Designing a minibinder against shikimate kinase

The target is shikimate kinase from Eubacteriales, an enzyme that phosphorylates shikimate on the route to aromatic amino acids.

Its sequence, which may cover just one domain: MKNIVLIGFMGSGKSTVGCRLAHRLGYKFVDTDYEIEQVTGLTVAQIFAKHGVKRFRGEEALLVSKLMHQQDLVIATGGGLVLRPENVAMLQQNGVLIGLKASAQTICSRVRNKRTRPLLARGNLRENVERLLRERQAAYDVAEFSVDVDQLTPEEIVDIIYHYLKEKGYVR

The starting binder, 76 residues long: DEEEEEEQLEDFITFIKIVMRSNFGVSEEETEKYAKMLEEMDKEELKKIKEYIEDNPDDRDKFVLKLLIKFEKMDQ

Here is the predicted structure of the unmutated complex.
Amino acid sequence: MKNIVLIGFMGSGKSTVGCRLAHRLGYKFVDTDYEIEQVTGLTVAQIFAKHGVKRFRGEEALLVSKLMHQQDLVIATGGGLVLRPENVAMLQQNGVLIGLKASAQTICSRVRNKRTRPLLARGNLRENVERLLRERQAAYDVAEFSVDVDQLTPEEIVDIIYHYLKEKGYVR
Amino acid sequence: DEEEEEEQLEDFITFIKIVMRSNFGVSEEETEKYAKMLEEMDKEELKKIKEYIEDNPDDRDKFVLKLLIKFEKMDQ
């Protein structure tokens, strides 16, 4: 059966949703950033700091080349993995790309240090996060199906994706 | 005023956390560690950094990478 590949911006819930979806399907869950850390023995920050961006992108490409020969995976991708078209092409050969879309407001609320204030993103913060999202929009448009995650629980998101996969005959 | 300025610095740190996670794959745990280091910086220095990034958004990623390099050296 096809691999299920979750793509989207940070804070969209890829790992939480991916882990739960994999459990429901009886599939193996893979988080690409975590796997790179296990293989290299370095955190992502250490790879960037000691070896640079090209080394990290090389590790991503190597991992994708290994995963494309496996099946029955749910793969939560690092947010920049799909910026390289070669990675997308490899994952699409035996996988379906599912997008998780989060608003700037949702992303801000998930990373703020203080939780006692209203969660409305204002001013420069909102504008800056919206700019980041626009920078990534074209890369995430490769998803076959996308879910707006705002106001949804992880279980609700999993239900939506599971239903889509069943309707398409991608699973069972 | 001081409350507004402090709120703007908190929002800036939140933005840097988002960039670290989105563009550099930094884990939530490490991101919180680096955010604490930013909070402990001299506030006038942090304000100058914020103003530079706001005026030069194309330099954002280069600056965040420099922060990551600096913070990793401090962990040695």

The site spans several target helices and loops, mixing nonpolar residues such as Phe9, Met10, Val111 and Leu132 with charged ones such as Arg112 and Arg136. The binder's first helix lies along these, while its fourth reaches target Phe48 and Ala49. All structures here are computed, so every effect on binding is a prediction, not a measurement.

Each mutant is made from the current lead, initially the starting binder, and compared with it. Substitutions always refer to the binder.

1. What does p.Leu68Lys do in the fourth helix? It is predicted to be deleterious. The leucine only grazes target Ala49, and the lysine mutant cannot be placed reliably on the target. A charge may be unwelcome beside this nonpolar surface, but so faint a contact explains little.

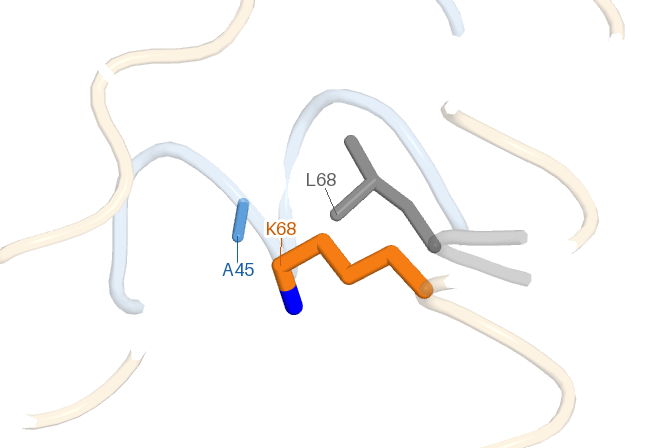
The p.Leu68Lys substitution near target Ala45, with the old side chain gray, the new one orange and the target blue. These views use one predicted model apiece and draw its polar contacts as dashes; the text goes by what most predictions agree on, which may be fewer bonds.

2. How does p.Phe24Tyr fare at the end of the first helix? The predicted effect is neutral, so the current lead stays. Either ring rests against target Phe48, suggesting that the added hydroxyl is tolerated. Contacts shift elsewhere, including a new backbone hydrogen bond from binder Asn23 to target Arg57, without a net gain.

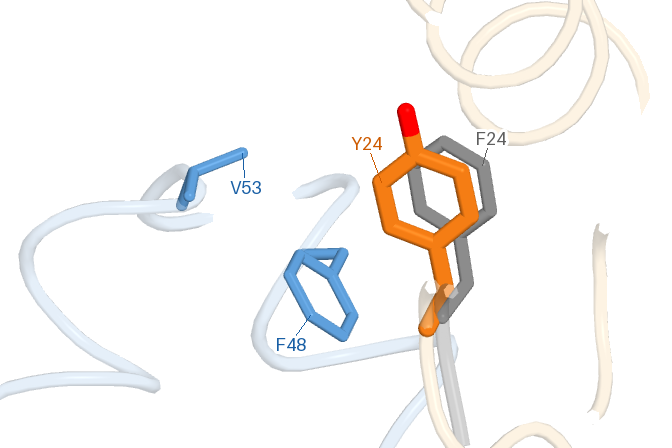
The p.Phe24Tyr substitution with target Phe48 and Val53.

3. What follows from p.Asp11Ser + p.Lys17Arg + p.Phe24Ile, all in the first helix? Together they are predicted to be deleterious. In the current lead, Asp11 forms a salt bridge with target Arg112, Lys17 hydrogen-bonds to the backbone of target Val111, and Phe24 meets target Phe48. The mutant has no dependable bound model. Losing the charge or the ring could matter, but no substitution can be singled out.

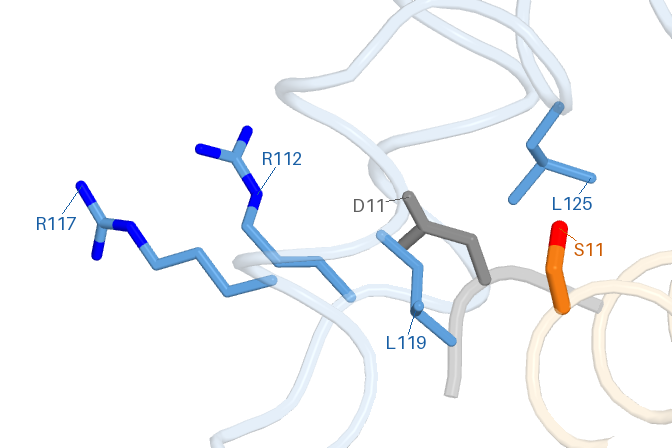
The p.Asp11Ser substitution among target Arg112, Arg117, Leu119 and Leu125.

4. Does p.Gly25Asn matter in the loop after the first helix? It is predicted to be neutral and is not kept. Glycine hardly reaches target Asp33 and Val44, whereas asparagine lies against both, hydrogen-bonds to Asp33 and touches target Phe56. The cost of stripping water from the amide may offset these contacts.

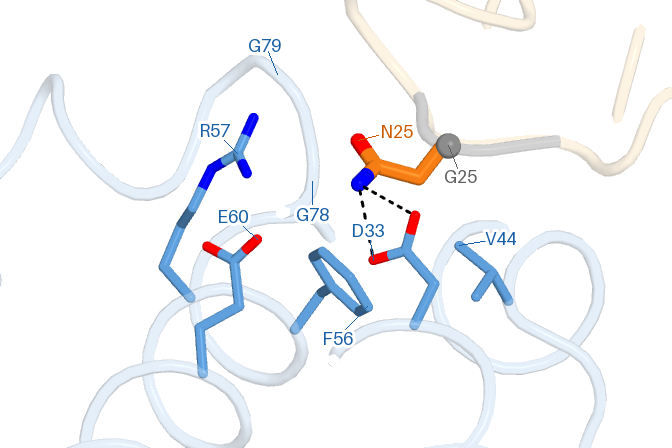
The p.Gly25Asn substitution with target residues including Asp33, Val44 and Phe56.

5. What about p.Phe15Ser + p.Asn23His + p.Ile69Val, spread over the first and fourth helices? The combination is predicted to be deleterious. Beforehand, binder Phe15 covers target Asn128 and Leu132, binder Asn23 hydrogen-bonds to target Arg136, and binder Ile69 touches target Ala49. Afterward the binder's placement is uncertain, and any of the substitutions could contribute.

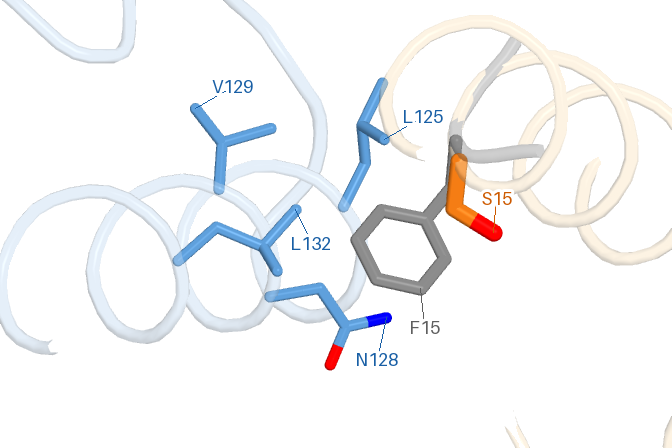
The p.Phe15Ser substitution facing target Leu125, Asn128, Val129 and Leu132.

6. What happens with p.Phe15Asn alone? The prediction is strongly deleterious. A small polar amide replaces the ring that lies on target Asn128 and Leu132, and no convincing complex emerges. This stretch of target helix probably needs a broad nonpolar partner.

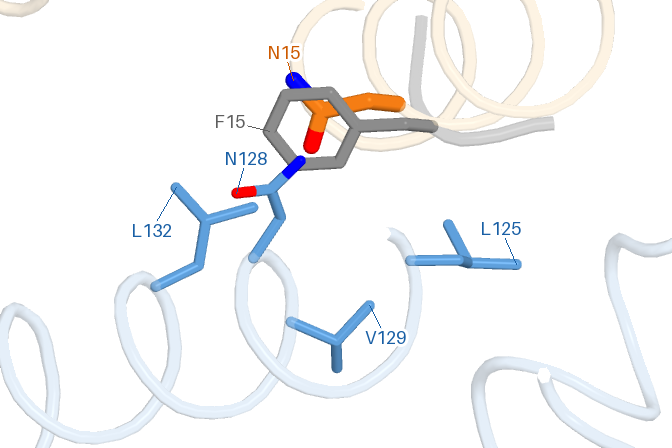
The p.Phe15Asn substitution beside target Leu125, Asn128, Val129 and Leu132.

7. How does the first helix respond to p.Ile18Arg? This substitution is predicted to be strongly deleterious. Isoleucine nestles among target Phe9, Ile107, Cys108 and Val111, while the arginine mutant finds no well-defined position. Burying a long, charged side chain in that hydrophobic pocket is likely to be costly.

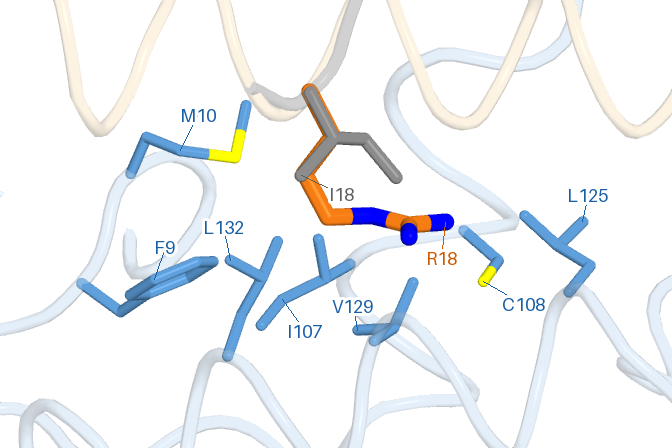
The p.Ile18Arg mutant laid onto the earlier design's pose, with target residues including Phe9, Met10, Ile107 and Cys108.

8. What comes of p.Ser22Glu + p.Phe24Tyr + p.Glu39Asp, in the first and second helices? The set is predicted to be beneficial, and the mutant becomes the current lead. Like serine, binder Glu22 touches target Phe9 and Met10, but it also forms a salt bridge with target Arg136 and hydrogen-bonds to the target's Tyr140 and Met10 backbone. Binder Tyr24 stays on target Phe48, and binder Asp39 makes no lasting contact. Glutamate's reach and charge are the likeliest explanation, since the tyrosine alone is predicted to be neutral, though this mutant does not isolate the cause.

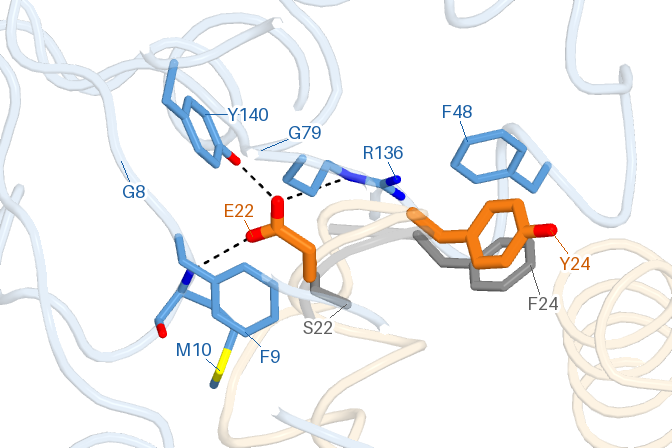
The p.Ser22Glu + p.Phe24Tyr substitutions with target residues including Phe9, Met10, Phe48, Arg136 and Tyr140.

9. What is the effect of p.Glu7Ile, early in the first helix? It is predicted to be strongly deleterious. The glutamate pairs with target Arg117, a salt bridge that isoleucine cannot make, and the mutant yields no trustworthy bound arrangement. Charge pairing may help secure this end of the helix.

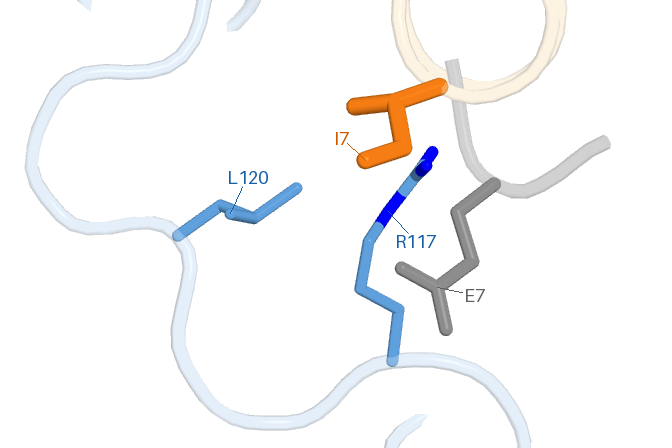
The p.Glu7Ile substitution near target Arg117 and Leu120.

10. Does p.Ile18Leu make a difference? Yes, it is predicted to be deleterious. Leucine keeps the contacts with target Met10, Ile107 and Val111 but loses Phe9, and binder Lys17 slips off target Val111. Although binder Phe15 regains target Leu132, the result suggests that the pocket selects for shape as well as hydrophobicity.

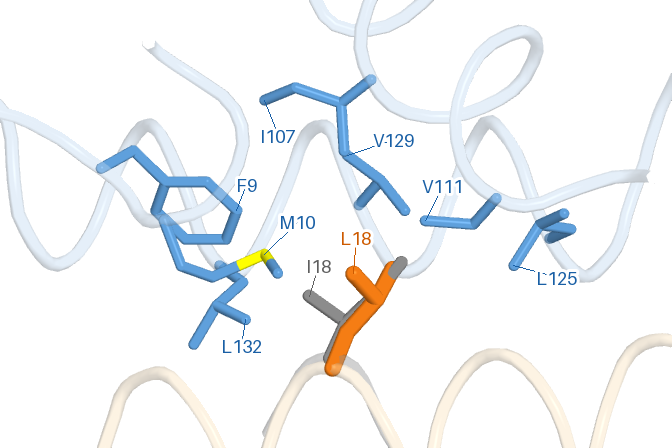
The p.Ile18Leu substitution amid target residues including Phe9, Met10, Ile107 and Val111.

11. And p.Ile18Tyr at the same position? A strongly deleterious effect is predicted. Isoleucine's fit against target Phe9, Met10, Ile107 and Val111 gives way to a complex too uncertain to interpret. The rigid, hydroxyl-tipped ring is plausibly too bulky, again pointing to a shape-selective pocket.

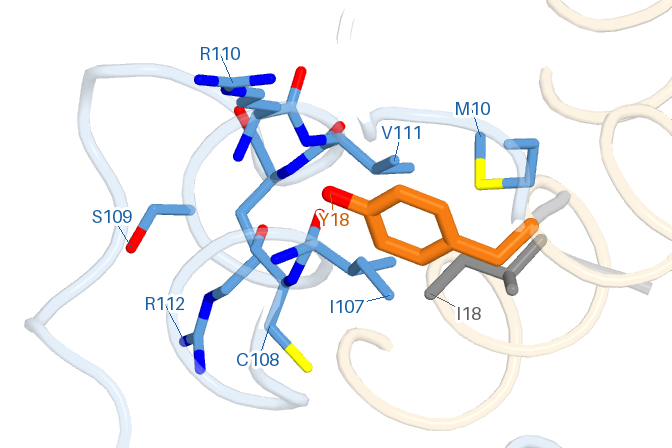
The p.Ile18Tyr mutant superimposed on the earlier design's pose, with target residues including Met10, Ile107 and Val111.

12. What does p.Val19Phe bring to the first helix? The prediction is neutral, and valine stays. Phenylalanine settles against target Leu132, which valine only brushes. There seems to be room for a ring here, but little reward for it.

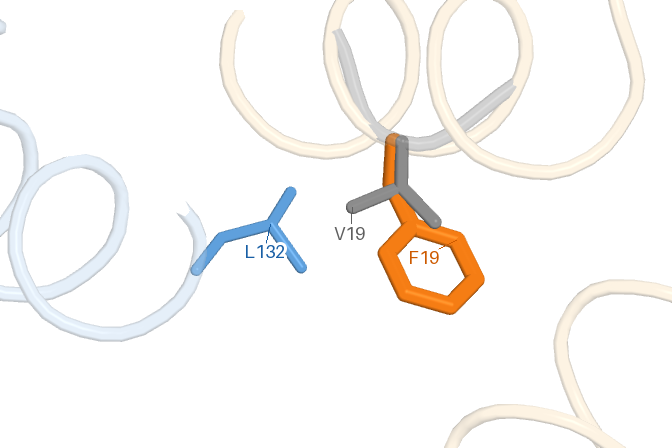
The p.Val19Phe substitution next to target Leu132.

13. How does p.Glu72Val play out in the fourth helix? It is predicted to be beneficial and joins the current lead. Valine keeps glutamate's contacts with target Ala45 and Ala49 and adds Gln46. A compact nonpolar group probably suits those alanines better than a carboxylate does. Elsewhere, binder Leu68 replaces binder Tyr34 against target Ala45, and binder Glu54 gains a hydrogen bond to target Asn124.

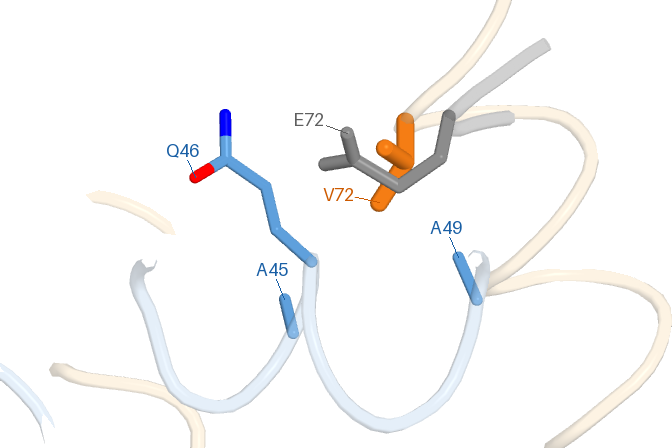
The p.Glu72Val substitution with target Ala45, Gln46 and Ala49.

14. What changes with p.Arg21Gln in the first helix? It is predicted to be neutral, leaving the current lead in place. Both side chains lean on target Met10, so the positive charge appears dispensable for this contact.

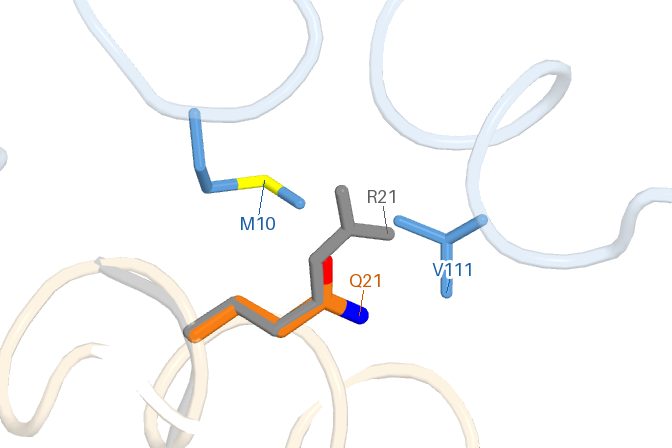
The p.Arg21Gln substitution beside target Met10 and Val111.

15. Where does p.Asn23Thr, late in the first helix, take the design? It is predicted to be beneficial and is carried forward. Threonine preserves asparagine's hydrogen bond to target Arg136 and its backbone bond to target Arg57, so its own contacts do not explain the gain. Neighboring binder Glu22, however, adds a backbone-to-backbone hydrogen bond with target Gly80 and touches target Leu132, while binder Tyr34 returns to target Ala45. Threonine may help seat the helix.

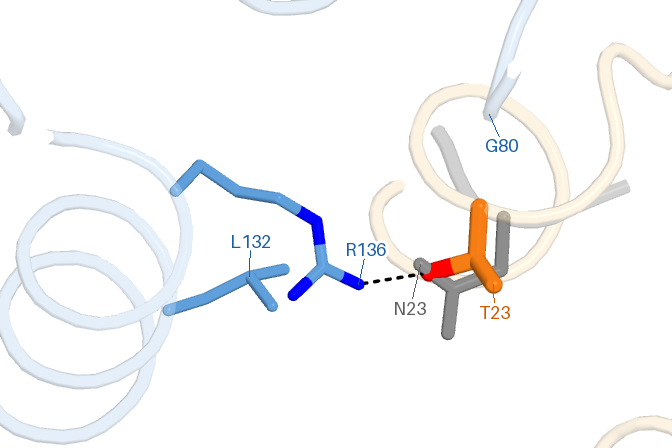
The p.Asn23Thr substitution with target Gly80, Leu132 and Arg136.

16. What results from p.Thr14Trp, midway along the first helix? The substitution is predicted to be deleterious. Threonine sits against target Val111 and Leu125. Tryptophan keeps Leu125 but trades Val111 for the target's Arg112 and Asn113, perhaps because its bulk is displaced toward that polar loop.

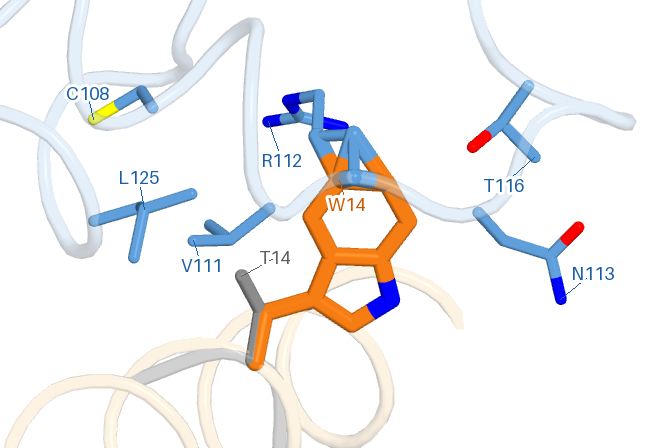
The p.Thr14Trp substitution with target residues including Val111, Arg112, Asn113 and Leu125.

17. How do p.Glu7Ser + p.Asp11Glu + p.Glu22Gln act together in the first helix? They are predicted to be strongly deleterious. Binder position 7 loses its salt bridge, by now with target Arg122, and position 11 loses its bridge to target Arg112 despite staying acidic. Binder Gln22 still bonds to the target's Met10 backbone but lets go of its Arg136, Tyr140 and Gly80. A new bridge from binder Glu10 to target Arg115 does not make up the difference. Lost charge pairing is a plausible cause, though each substitution's share is unknown.

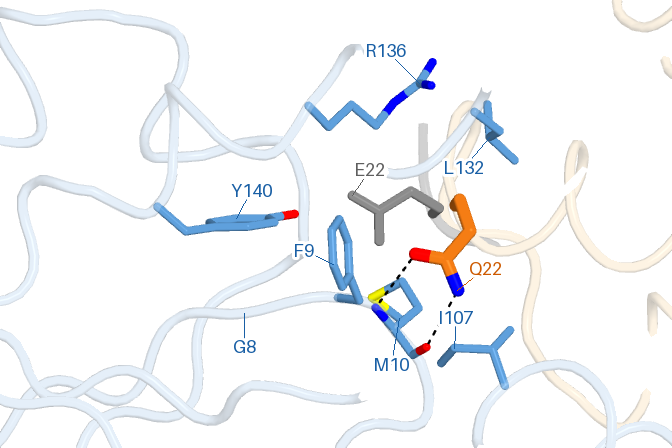
The p.Glu22Gln substitution with target residues including Phe9, Met10, Arg136 and Tyr140.

18. What of p.Asp11Asn + p.Thr14Leu + p.Glu22Ser in the same helix? This combination is predicted to be strongly deleterious. Binder Asn11 touches target Leu125 but lacks the salt bridge to target Arg112, while binder Leu14 keeps threonine's partners and also meets that arginine. Binder Ser22 retains target Phe9 and Met10, but glutamate's polar network shrinks to a backbone hydrogen bond with target Arg136. Binder Glu7 also parts from target Arg122. The missing carboxylates are again suspects, without being tested separately.

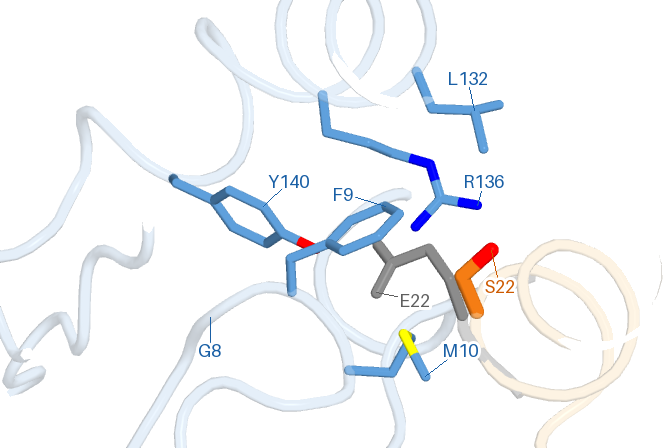
The p.Glu22Ser substitution among target residues including Phe9, Met10, Arg136 and Tyr140.

The best design overall is mutant 15, which carries p.Ser22Glu + p.Asn23Thr + p.Phe24Tyr + p.Glu39Asp + p.Glu72Val. It is predicted to be far better than the starting binder, and its interface is modeled with confidence.

Its sequence: DEEEEEEQLEDFITFIKIVMRETYGVSEEETEKYAKMLDEMDKEELKKIKEYIEDNPDDRDKFVLKLLIKFVKMDQ

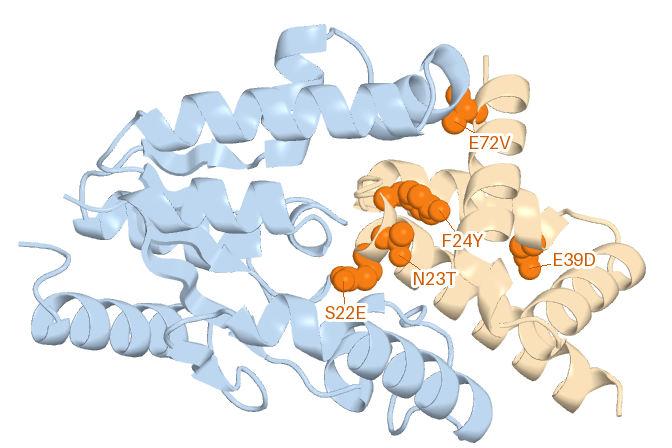
The whole final complex, with the target pale blue, the binder pale orange and side chains that differ from the start as orange spheres.

The predictions favor a first helix that combines a fitted hydrophobic center with well-placed acids. Binder Ile18 suits the pocket formed by target Phe9, Met10, Ile107 and Val111, and binder Phe15 supplies a large nonpolar face for the target helix around Asn128. Binder Glu7, Asp11 and Glu22 pair with target Arg122, Arg112 and Arg136 respectively, although the evidence for the latter two comes from combined substitutions.

At other binder positions, the models prefer threonine at 23 and a compact nonpolar residue at 72, facing target Ala45 and Ala49. They accept either phenylalanine or tyrosine at 24, against target Phe48. They disfavor changing the shape or charge of binder Ile18, putting a small polar residue at 15, placing tryptophan at 14 or lysine at 68, and removing the acids that meet the target's arginines.